The binder covered a patch of strands and adjoining loops on the p53 DNA-binding domain-containing protein of Anisakis simplex, where hydrophobic side chains lay among charged ones. It was an antibody Fv, numbered here sequentially along each chain, VH and VL. All structures and binding outcomes were predictions, with no affinity measurements behind them.

Target sequence: MKISVEPASKRKTSDYVFQSADRMLFARPFVYIPFIMELKRVPPADAVLQIMACYSRHEHSMVAVKRCAHHLSTDDTMIREHFIQCEHQSAVYVNCATPNDPSFIMLPLNELFSSLSPLFIPLKFTCFSSCTGGINRRAVHISFVLKSKLVYD

Starting design: VH: DVQLVESGGGLVQPGGSRKLSCSASGFSISQNDMHWVRQAPEKGLEWVAYIMIVRGKKYYADTVKGRFTISRDDPKNTLFLQMTSLRSEDTAMYYCVRERLRPFDDIFDFWGQGTTLTVSS VL: DIVMTQATSSVPVTPGESVSISCRSSKSLVDRNGNSDLYWFLQRPGQSPQLLIYRASTRYSGVPDRFSGSGSGTAFTLTISRLEAEDVGVYYCMQDLKVPVTFGAGTKLELK

Predicted structure:
Amino acid sequence: MKISVEPASKRKTSDYVFQSADRMLFARPFVYIPFIMELKRVPPADAVLQIMACYSRHEHSMVAVKRCAHHLSTDDTMIREHFIQCEHQSAVYVNCATPNDPSFIMLPLNELFSSLSPLFIPLKFTCFSSCTGGINRRAVHISFVLKSKLVYD
Amino acid sequence: DVQLVESGGGLVQPGGSRKLSCSASGFSISQNDMHWVRQAPEKGLEWVAYIMIVRGKKYYADTVKGRFTISRDDPKNTLFLQMTSLRSEDTAMYYCVRERLRPFDDIFDFWGQGTTLTVSS
Amino acid sequence: DIVMTQATSSVPVTPGESVSISCRSSKSLVDRNGNSDLYWFLQRPGQSPQLLIYRASTRYSGVPDRFSGSGSGTAFTLTISRLEAEDVGVYYCMQDLKVPVTFGAGTKLELK
């Protein structure tokens, strides 16, 4: 599995910049960023992509990435607690019941992956990295984990 | 507090039908994978079926394929097992079980108290 | 299907002693992250199973530290130190790496 971001120049946008040499994404909040997933073979029927934000430094690895109180209070959607949101309507949002369990997205691949062609995964970030009470300038990375219990047919 | 309460068991004739229910409280079944596991009298545990959170995909043990259907009612927070063409070997205690989805490890972690199905003439 | 084997069906025990229960799988239980997807459950008489250990060696919340799991790949052991009378019952291993989910036949601990 290979994850990348479509170049901003190809989309003719200033909403984000991906520096591929450093694998650093600089993005405006509240706009969908076109992540690209590539697989070497067609995934099993039960395959799902788990998507989660994590703090990059070990001293913060046990802290869930959450939106600040201001952005949370101004959002009335059912998924308002999720820092990362996906444009695909098939995405399922899992809320953490405990303080140390991060919230995450489960994206079914079966209907989205019609061939070995790349899949666009539009993700938006619903807080500024500078938000006090939220990320508060901590380094964040995005985790993509492929899950399945079936054997490839 | 997490609770799973199975119901709908009892005595059924061979070839008959029965629908088991499992009411969940303290968590949402719409955010977990849910399983049925059975235990014949004085026997070990046998996995029966599960329903995935994602798209409600359903998977069955070979011993029950074509006869049993797992389903859920998310607004009622209730899991079901519809059983048809019942056989004497289906006689068991039926448990519903939660597999809690987590980013690093999914945990098959909580069992209900069970409901007994007896298939006998 | 992955076959789970518990070779010992019954073990007589005395409170205070240590006991070990073995489980083998017909295929490796190591997932893509290097973890072994192996569970241990205890079923006390008249009760439903309860989780003790997941991922071969991780104690579930609230499980006393006298329970420990070890092993990886295809061979696993549950060890109970300073056994208590309430620890009697049937111990099952289980794999959840692949469907169908499969259980060992169980190992019963009985007071002497």
């Amino acid at each position: 599995m290979k994850i990348s971001v479509e170049p901003a120049s190809k989309r003719k946008t200033s909403d984000y910049v991906f520096q591929s040499a450093d694998r650093m994404l600089f993005a405006r909040p509240f706009v969908y960023i076109p992540f690209i997933m590539e697989l070497k073979r067609v995934p099993p029927a039960d395959a799902v992509l788990q998507i989660m934000a994590c703090y990059s430094r070990h001293e913060h690895s046990m802290v869930a990435v959450k939106r600040c109180a201001h952005h949370l209070s101004t959002d009335d959607t059912m998924i308002r607690e999720h820092f990362i949101q996906c444009e695909h309507q098939s995405a399922v949002y899992v809320n953490c019941a405990t303080p140390n369990d991060p919230s995450f997205i489960m994206l079914p691949l079966n209907e989205l992956f019609s061939s070995l062609s790349p899949l666009f995964i539009p993700l938006k970030f619903t807080c500024f990295s500078s938000c006090t009470g939220g990320i508060n300038r901590r380094a964040v990375h995005i985790s993509f984990v492929l899950k399945s219990k079936l054997v490839y047919d | 507090d997490v609770q799973l309460v199975e119901s709908g068991g009892g005595l059924v004739q061979p070839g008959g039908s029965r629908k088991l229910s499992c009411s969940a409280s303290g968590f949402s079944i719409s955010q977990n994978d849910m399983h049925w596991v059975r235990q014949a009298p004085e026997k070990g545990l046998e996995w029966v079926a599960y329903i995935m959170i994602v798209r409600g995909k359903k998977y069955y043990a070979d011993t029950v394929k074509g006869r049993f259907t797992i389903s859920r009612d998310d607004p009622k927070n209730t899991l079901f097992l519809q059983m048809t063409s019942l056989r004497s070997e289906d006689t068991a205690m039926y448990y519903c079980v939660r597999e809690r989805l987590r980013p690093f490890d999914d945990i098959f972690d909580f069992w209900g108290q069970g409901t007994t199905l007896t298939v006998s003439s | 299907d992955i076959v789970m084997t518990q070779a010992t069906s019954s073990v007589p025990v005395t409170p205070g002693e240590s006991v070990s229960i073995s489980c083998r799988s017909s295929k490796s239980l190591v997932d893509r992250n290097g973890n072994s997807d192996l569970y241990w459950f205890l079923q006390r008489p008249g009760q439903s199973p309860q989780l003790l250990i997941y991922r071969a060696s991780t104690r579930y919340s609230g499980v006393p530290d006298r329970f420990s799991g070890s092993g990886s790949g295809t061979a696993f052991t549950l060890t109970i130190s300073r056994l208590e009378a309430e620890d009697v019952g049937v111990y099952y291993c289980m794999q959840d790496l692949k469907v169908p989910v499969t259980f060992g036949a169980g190992t019963k601990l009985e007071l002497k």

Initially, CDR-H2 lay against target V48, V92 and P108, CDR-H3 reached target Q50, M52 and F104, and CDR-L3 met target K149. Each round mutated the parent sequence, the best design so far, and was compared with it.

## Round 1: VH 31 and 50, VL 97

The mutations were Q to D at VH position 31, Y to I at VH 50 and L to T at VL 97. Q31 had hydrogen-bonded to the backbone of target Y93, Y50 had grazed target D46 and K149, and L97 had brushed K149. The set was predicted to destabilize the complex. No reliable pose emerged, leaving the cause unresolved.

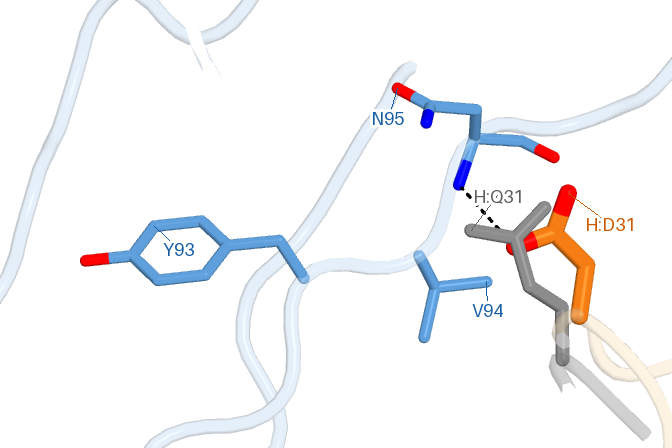
Q to D at VH 31 near target Y93, V94 and N95, with the old side chain gray, the new one orange and target residues blue. Only one of the repeated predictions is pictured each time, with dashes for its possible hydrogen bonds; the text follows the consensus of the predictions, so the two can differ.

## Round 2: VL 32 and 98

R to D at VL position 32 accompanied K to Q at VL 98. R32 had skimmed target L146, while K98 had packed against target K149. The pair gave a predicted gain and was kept. D32 still skimmed L146, Q98 lightly touched target K149 and V151, and VH L101 met target F104. Removing positive charge near the target's lysines probably eased repulsion.

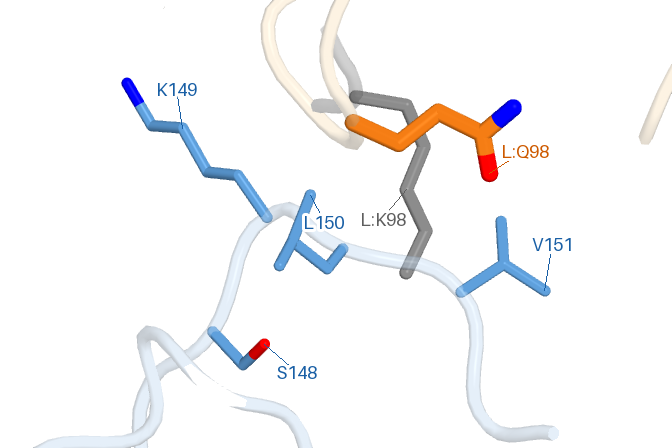
K to Q at VL 98 beside target K149 and V151.

## Round 3: VH 55, VL 37

This round combined R to Q at VH position 55 with D to E at VL 37. R55 had formed a salt bridge with target E111; D37 had no stable contact. The mutations were predicted to stabilize the complex and joined the parent sequence. Q55 packed on target P108 and hydrogen-bonded to N110, VH V54 gained target V92 and M106, and E37 remained unengaged. Closer hydrophobic packing may have outweighed the lost salt bridge.

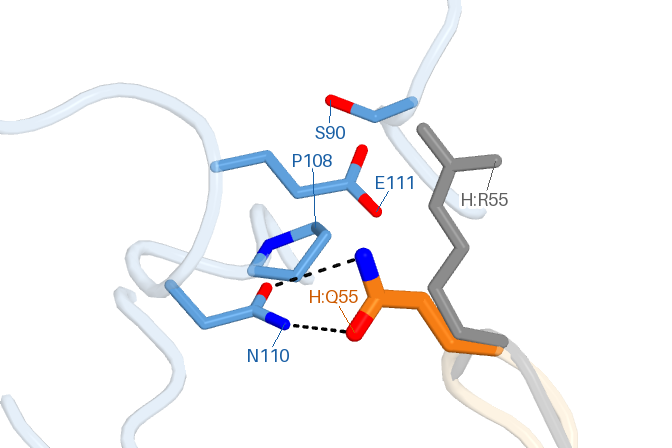
R to Q at VH 55 with target P108, N110 and E111.

## Round 4: VH 31, 101 and 103

VH received Q to V at position 31, L to W at 101 and P to H at 103. Q31 had bonded to the backbone of target Y93 and N95, L101 had grazed target F104 and M106, and P103 had packed on target M52, P102 and F104. A large predicted loss followed, without a dependable pose. Lost hydrogen bonds or crowding by the new rings could have been responsible.

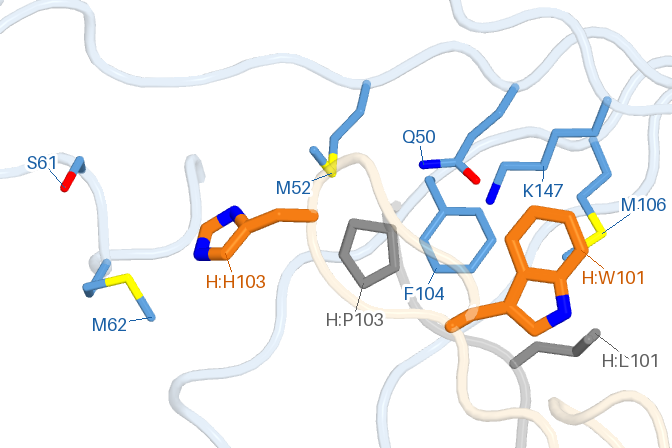
P to H at VH 103 and L to W at VH 101 near target Q50, M52, F104 and M106.

## Round 5: VH 99 and 102

E to D at VH position 99 and R to S at VH 102 altered residues salt-bridged to target K149 and D101, respectively. The result was a predicted loss. D99 scarcely reached K149, and S102 retained only a backbone hydrogen bond to target K147. The shorter side chains apparently could not sustain the charge pairing.

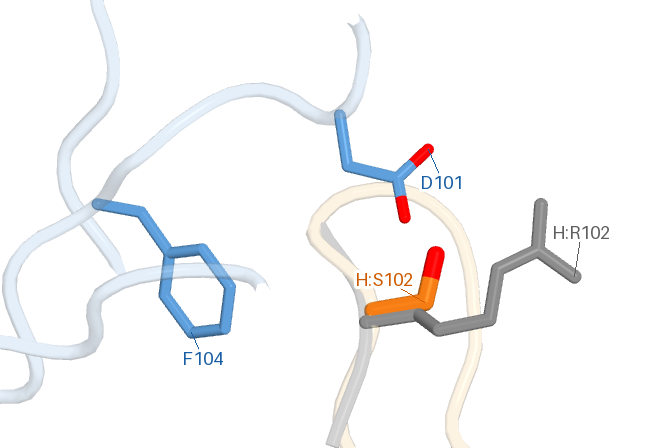
R to S at VH 102 near target D101 and F104.

## Round 6: VH 100 and 108, VL 97

The mutations were R to Q at VH position 100, F to Y at VH 108 and L to V at VL 97. R100 had brushed target D101, F108 had no lasting contact, and L97 had grazed target S148 and K149. Together they were predicted to stabilize the complex and were carried forward. The new side chains made only glancing contacts, although VL D32 gained a hydrogen bond to target Y152. These contacts did little to explain the result.

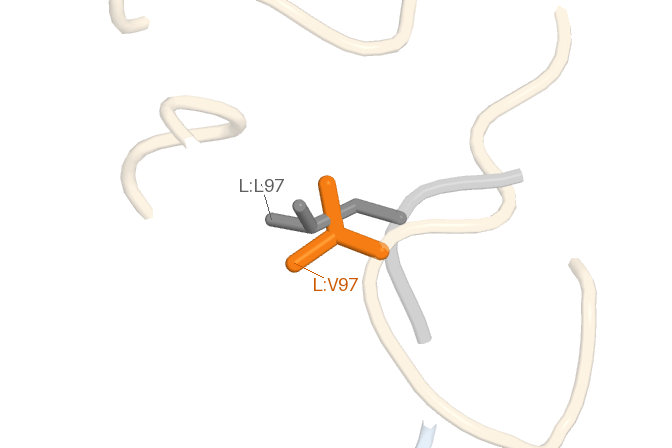
L to V at VL 97, with no target residue close enough to draw.

## Round 7: VH 103, 104 and 106

CDR-H3 received P to L at VH position 103, F to G at 104 and D to S at 106. P103 and F104 had both packed on target M52, with P103 also bonding to target Q50 through its backbone; D106 had paired with target K147. This combination produced a predicted gain and became the parent sequence.

L103 packed on target Q50, M52 and V145, while G104 took over the backbone bond to Q50. S106 left K147, which now formed salt bridges with VL D31 and E37, and VH R102 regained its pairing with target D101. A more flexible loop may have seated the leucine while opening K147 to VL.

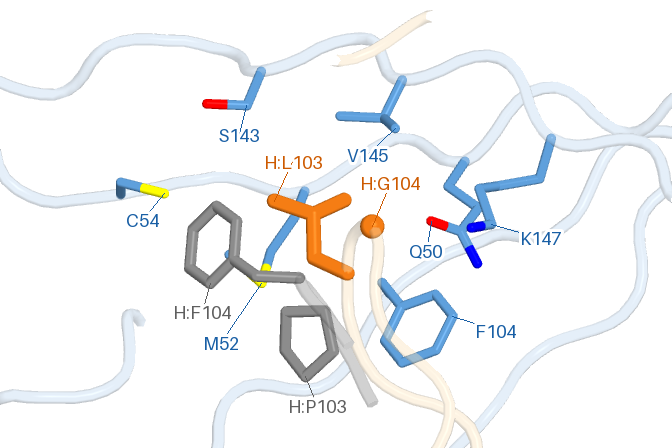
P to L at VH 103 and F to G at VH 104 with target Q50, M52, V145 and K147.

## Round 8: VH 53 and 102

I to W at VH position 53 was paired with R to K at VH 102. I53 had lightly touched target V92, V94 and M106, and R102 had bridged to target D101. The pair was predicted to destabilize the complex markedly. K102 kept the bridge and W53 packed on those hydrophobic residues, but VH Q31 lost target Y93 and VH V54 lost V92. The bulky indole may have displaced its neighbours.

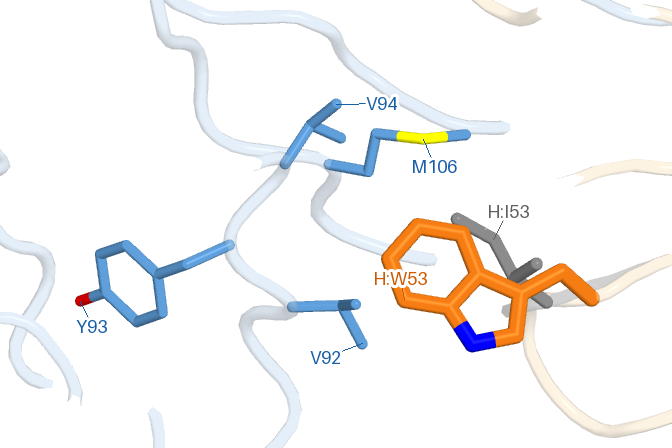
I to W at VH 53 against target V92, V94 and M106.

## Round 9: VH 99, VL 96

E to N at VH position 99 and D to L at VL 96 replaced acids that had each formed a salt bridge with target K149. The predicted loss was large, and no pose could be trusted. The lysine had probably been deprived of the negative charge that compensated for enclosing it in the interface.

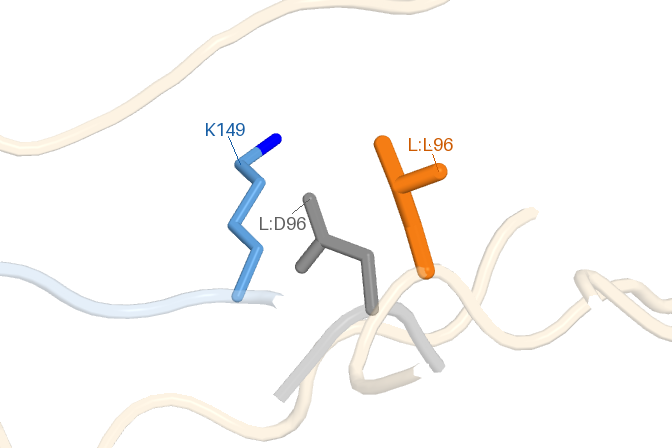
D to L at VL 96 beside target K149.

## Round 10: VH 59, 103 and 108

VH received Y to R at position 59, L to Y at 103 and Y to R at 108. Y59 had packed on target D46 and L150, L103 on target Q50, M52 and V145, and Y108 had grazed target K149. The set was predicted to destabilize the complex severely. R59 paired with D46, and Y103 packed more widely and hydrogen-bonded to target S143. However, R108 placed positive charge beside K149, and VH Q31 lost target Y93. Repulsion and displacement plausibly outweighed the added contacts.

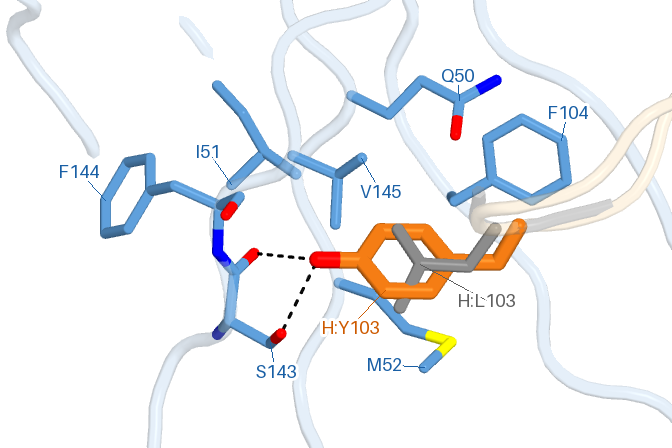
L to Y at VH 103 among target Q50, M52, S143 and V145.

## Round 11: VH 59 and 106

Y to W at VH position 59 came with S to D at VH 106. Y59 had rested on target D46 and L150, while S106 had only brushed target K149. A large predicted loss resulted. W59 kept the same partners and D106 bridged to target K147 and K149, but VL D31 lost K147 and VL D32 lost target Y152. The restored acid may have competed with VL, though the larger ring could also have contributed.

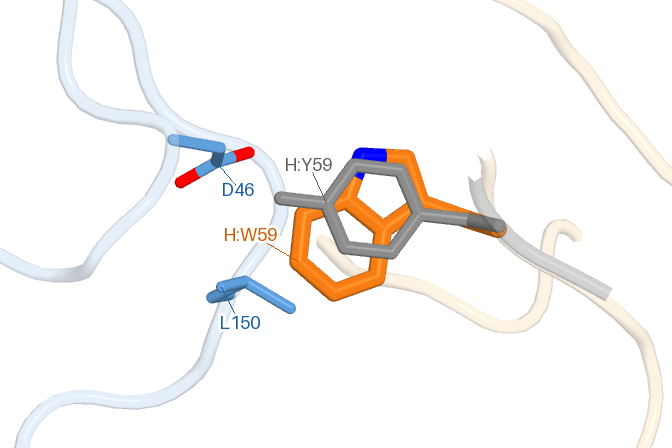
Y to W at VH 59 against target D46 and L150.

## Round 12: VL 98 and 99

The mutations were Q to E at VL position 98 and V to Q at VL 99. Q98 had skimmed target K149 and V151; V99 had packed on K149 and shared a backbone hydrogen bond with it. They were predicted to destabilize the complex. That bond survived, E98 packed on V151 and Q99 reached target L150, but VH Y50, M52 and Y59 lost packing on target K149, D46 and L150, respectively. The longer glutamine may have intruded on CDR-H2.

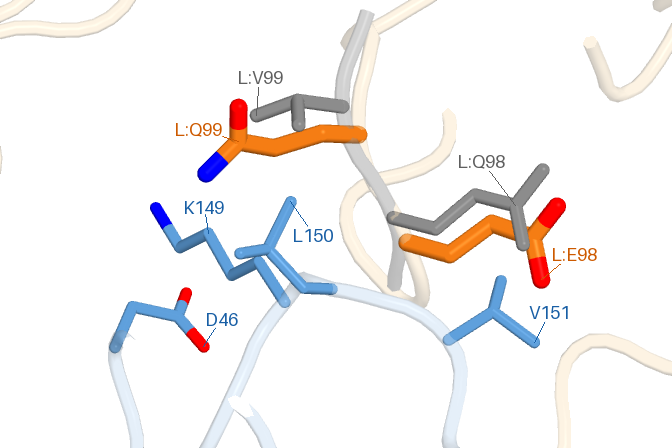
V to Q at VL 99 and Q to E at VL 98 near target K149, L150 and V151.

## Round 13: VH 52, 99 and 100

VH received M to I at position 52, E to R at 99 and Q to E at 100. M52 had packed on target D46, E99 had paired with target K149, and Q100 had no persistent partner. The outcome was a large predicted loss with no credible pose. Charge reversal beside K149 was a likely cause, although it was not tested alone.

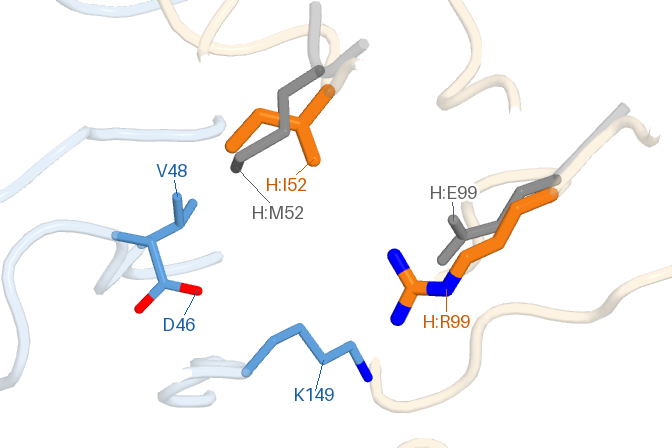
E to R at VH 99 and M to I at VH 52 near target D46, V48 and K149.

## Round 14: VH 104 and 106, VL 96

G to S at VH position 104 and S to N at VH 106 were combined with D to E at VL 96. G104 had bonded to target Q50, S106 had grazed target K149, and D96 had bridged to that lysine. These were predicted to destabilize the complex strongly. E96 kept its bridge, but S104 lost Q50, and N106 hydrogen-bonded to target K147 as VL D31 and E37 let go of it. Larger side chains may have disturbed the arrangement reached in round 7.

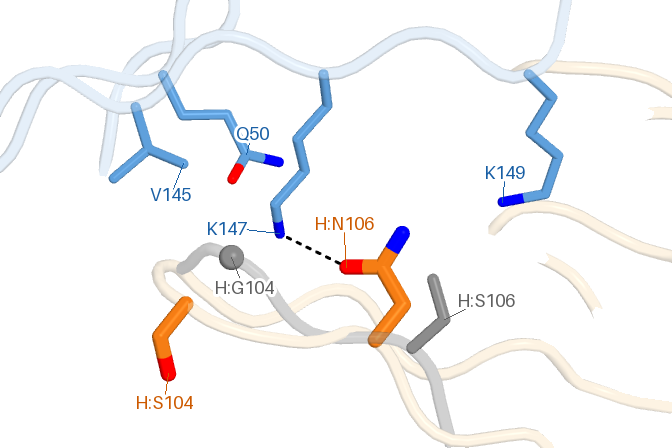
G to S at VH 104 and S to N at VH 106 near target Q50, K147 and K149.

## Round 15: VH 55, VL 32 and 97

Q to R at VH position 55 accompanied D to Q at VL 32 and V to L at VL 97. Q55 had hydrogen-bonded to target N110, D32 to target Y152, and V97 had brushed target S148 and K149. The set gave a predicted loss. R55 recovered its bridge to target E111 and L97 changed little, but Q32 lost the Y152 bond and VH V54 lost target V92. As in round 3, the E111 bridge seemed worth less than the contacts it was traded against.

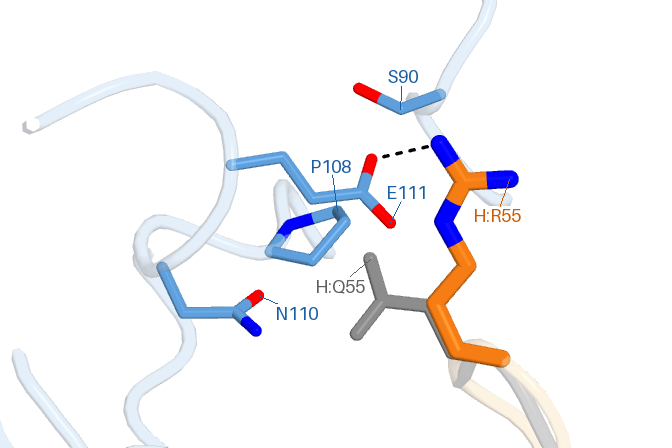
Q to R at VH 55 with target P108, N110 and E111.

## Round 16: VH 55 and 108

The mutations were Q to N at VH position 55 and Y to D at VH 108. Q55 had engaged target P108 and N110, while Y108 had lightly touched target K149. A large predicted loss ensued, and the pose was uncertain. Asparagine may have been too short, or the aromatic ring may have supported CDR-H3, since round 10 also removed it.

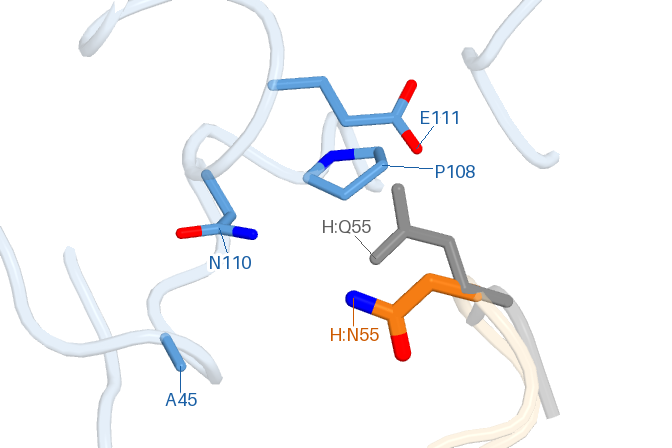
Q to N at VH 55 near target P108, N110 and E111.

## What the predictions favored

The best design came from round 7 and showed a large predicted gain over the start, with a confidently modelled interface. It carried Q55, Q100, L103, G104, S106 and Y108 in VH, and D32, E37, V97 and Q98 in VL.

Final design: VH: DVQLVESGGGLVQPGGSRKLSCSASGFSISQNDMHWVRQAPEKGLEWVAYIMIVQGKKYYADTVKGRFTISRDDPKNTLFLQMTSLRSEDTAMYYCVREQLRLGDSIYDFWGQGTTLTVSS VL: DIVMTQATSSVPVTPGESVSISCRSSKSLVDDNGNSELYWFLQRPGQSPQLLIYRASTRYSGVPDRFSGSGSGTAFTLTISRLEAEDVGVYYCMQDVQVPVTFGAGTKLELK

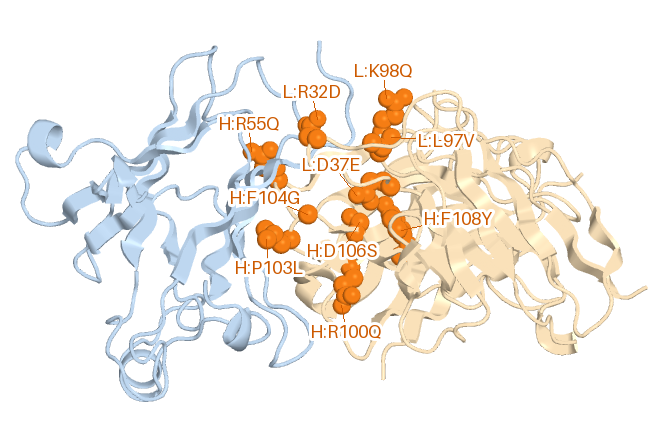
The whole final complex, with the target pale blue, the binder pale orange and side chains that differ from the start as orange spheres.

Because mutations were always grouped, preferences at single positions remained inferences. The predictions chiefly favored well-placed acids around the target's lysines: VH E99 and VL D96 for K149, and VL D31 and E37 for K147. VL V99 also held the backbone of K149, while VH R102 supplied a long, basic partner for target D101.

The hydrophobic strands suited moderate aliphatic side chains, with VH V54 on target V48, V92 and M106, and VH L103 on target M52 and V145. VH Y59 covered target D46 and L150. Hydrogen bonds secured the edges, from VH Q31 to the backbone of target Y93 and N95, VH Q55 to target N110, and VL D32 to target Y152. Glycine at VH 104 and serine at VH 106 appeared to leave room for access to target Q50 and K147.

The predictions disfavored positive charge near K149, removal of its acidic partners, and bulkier rings at VH 53, 59, 101 or 103. New contacts brought no predicted benefit in the later variants, where they came at the expense of those already holding the loops against the target.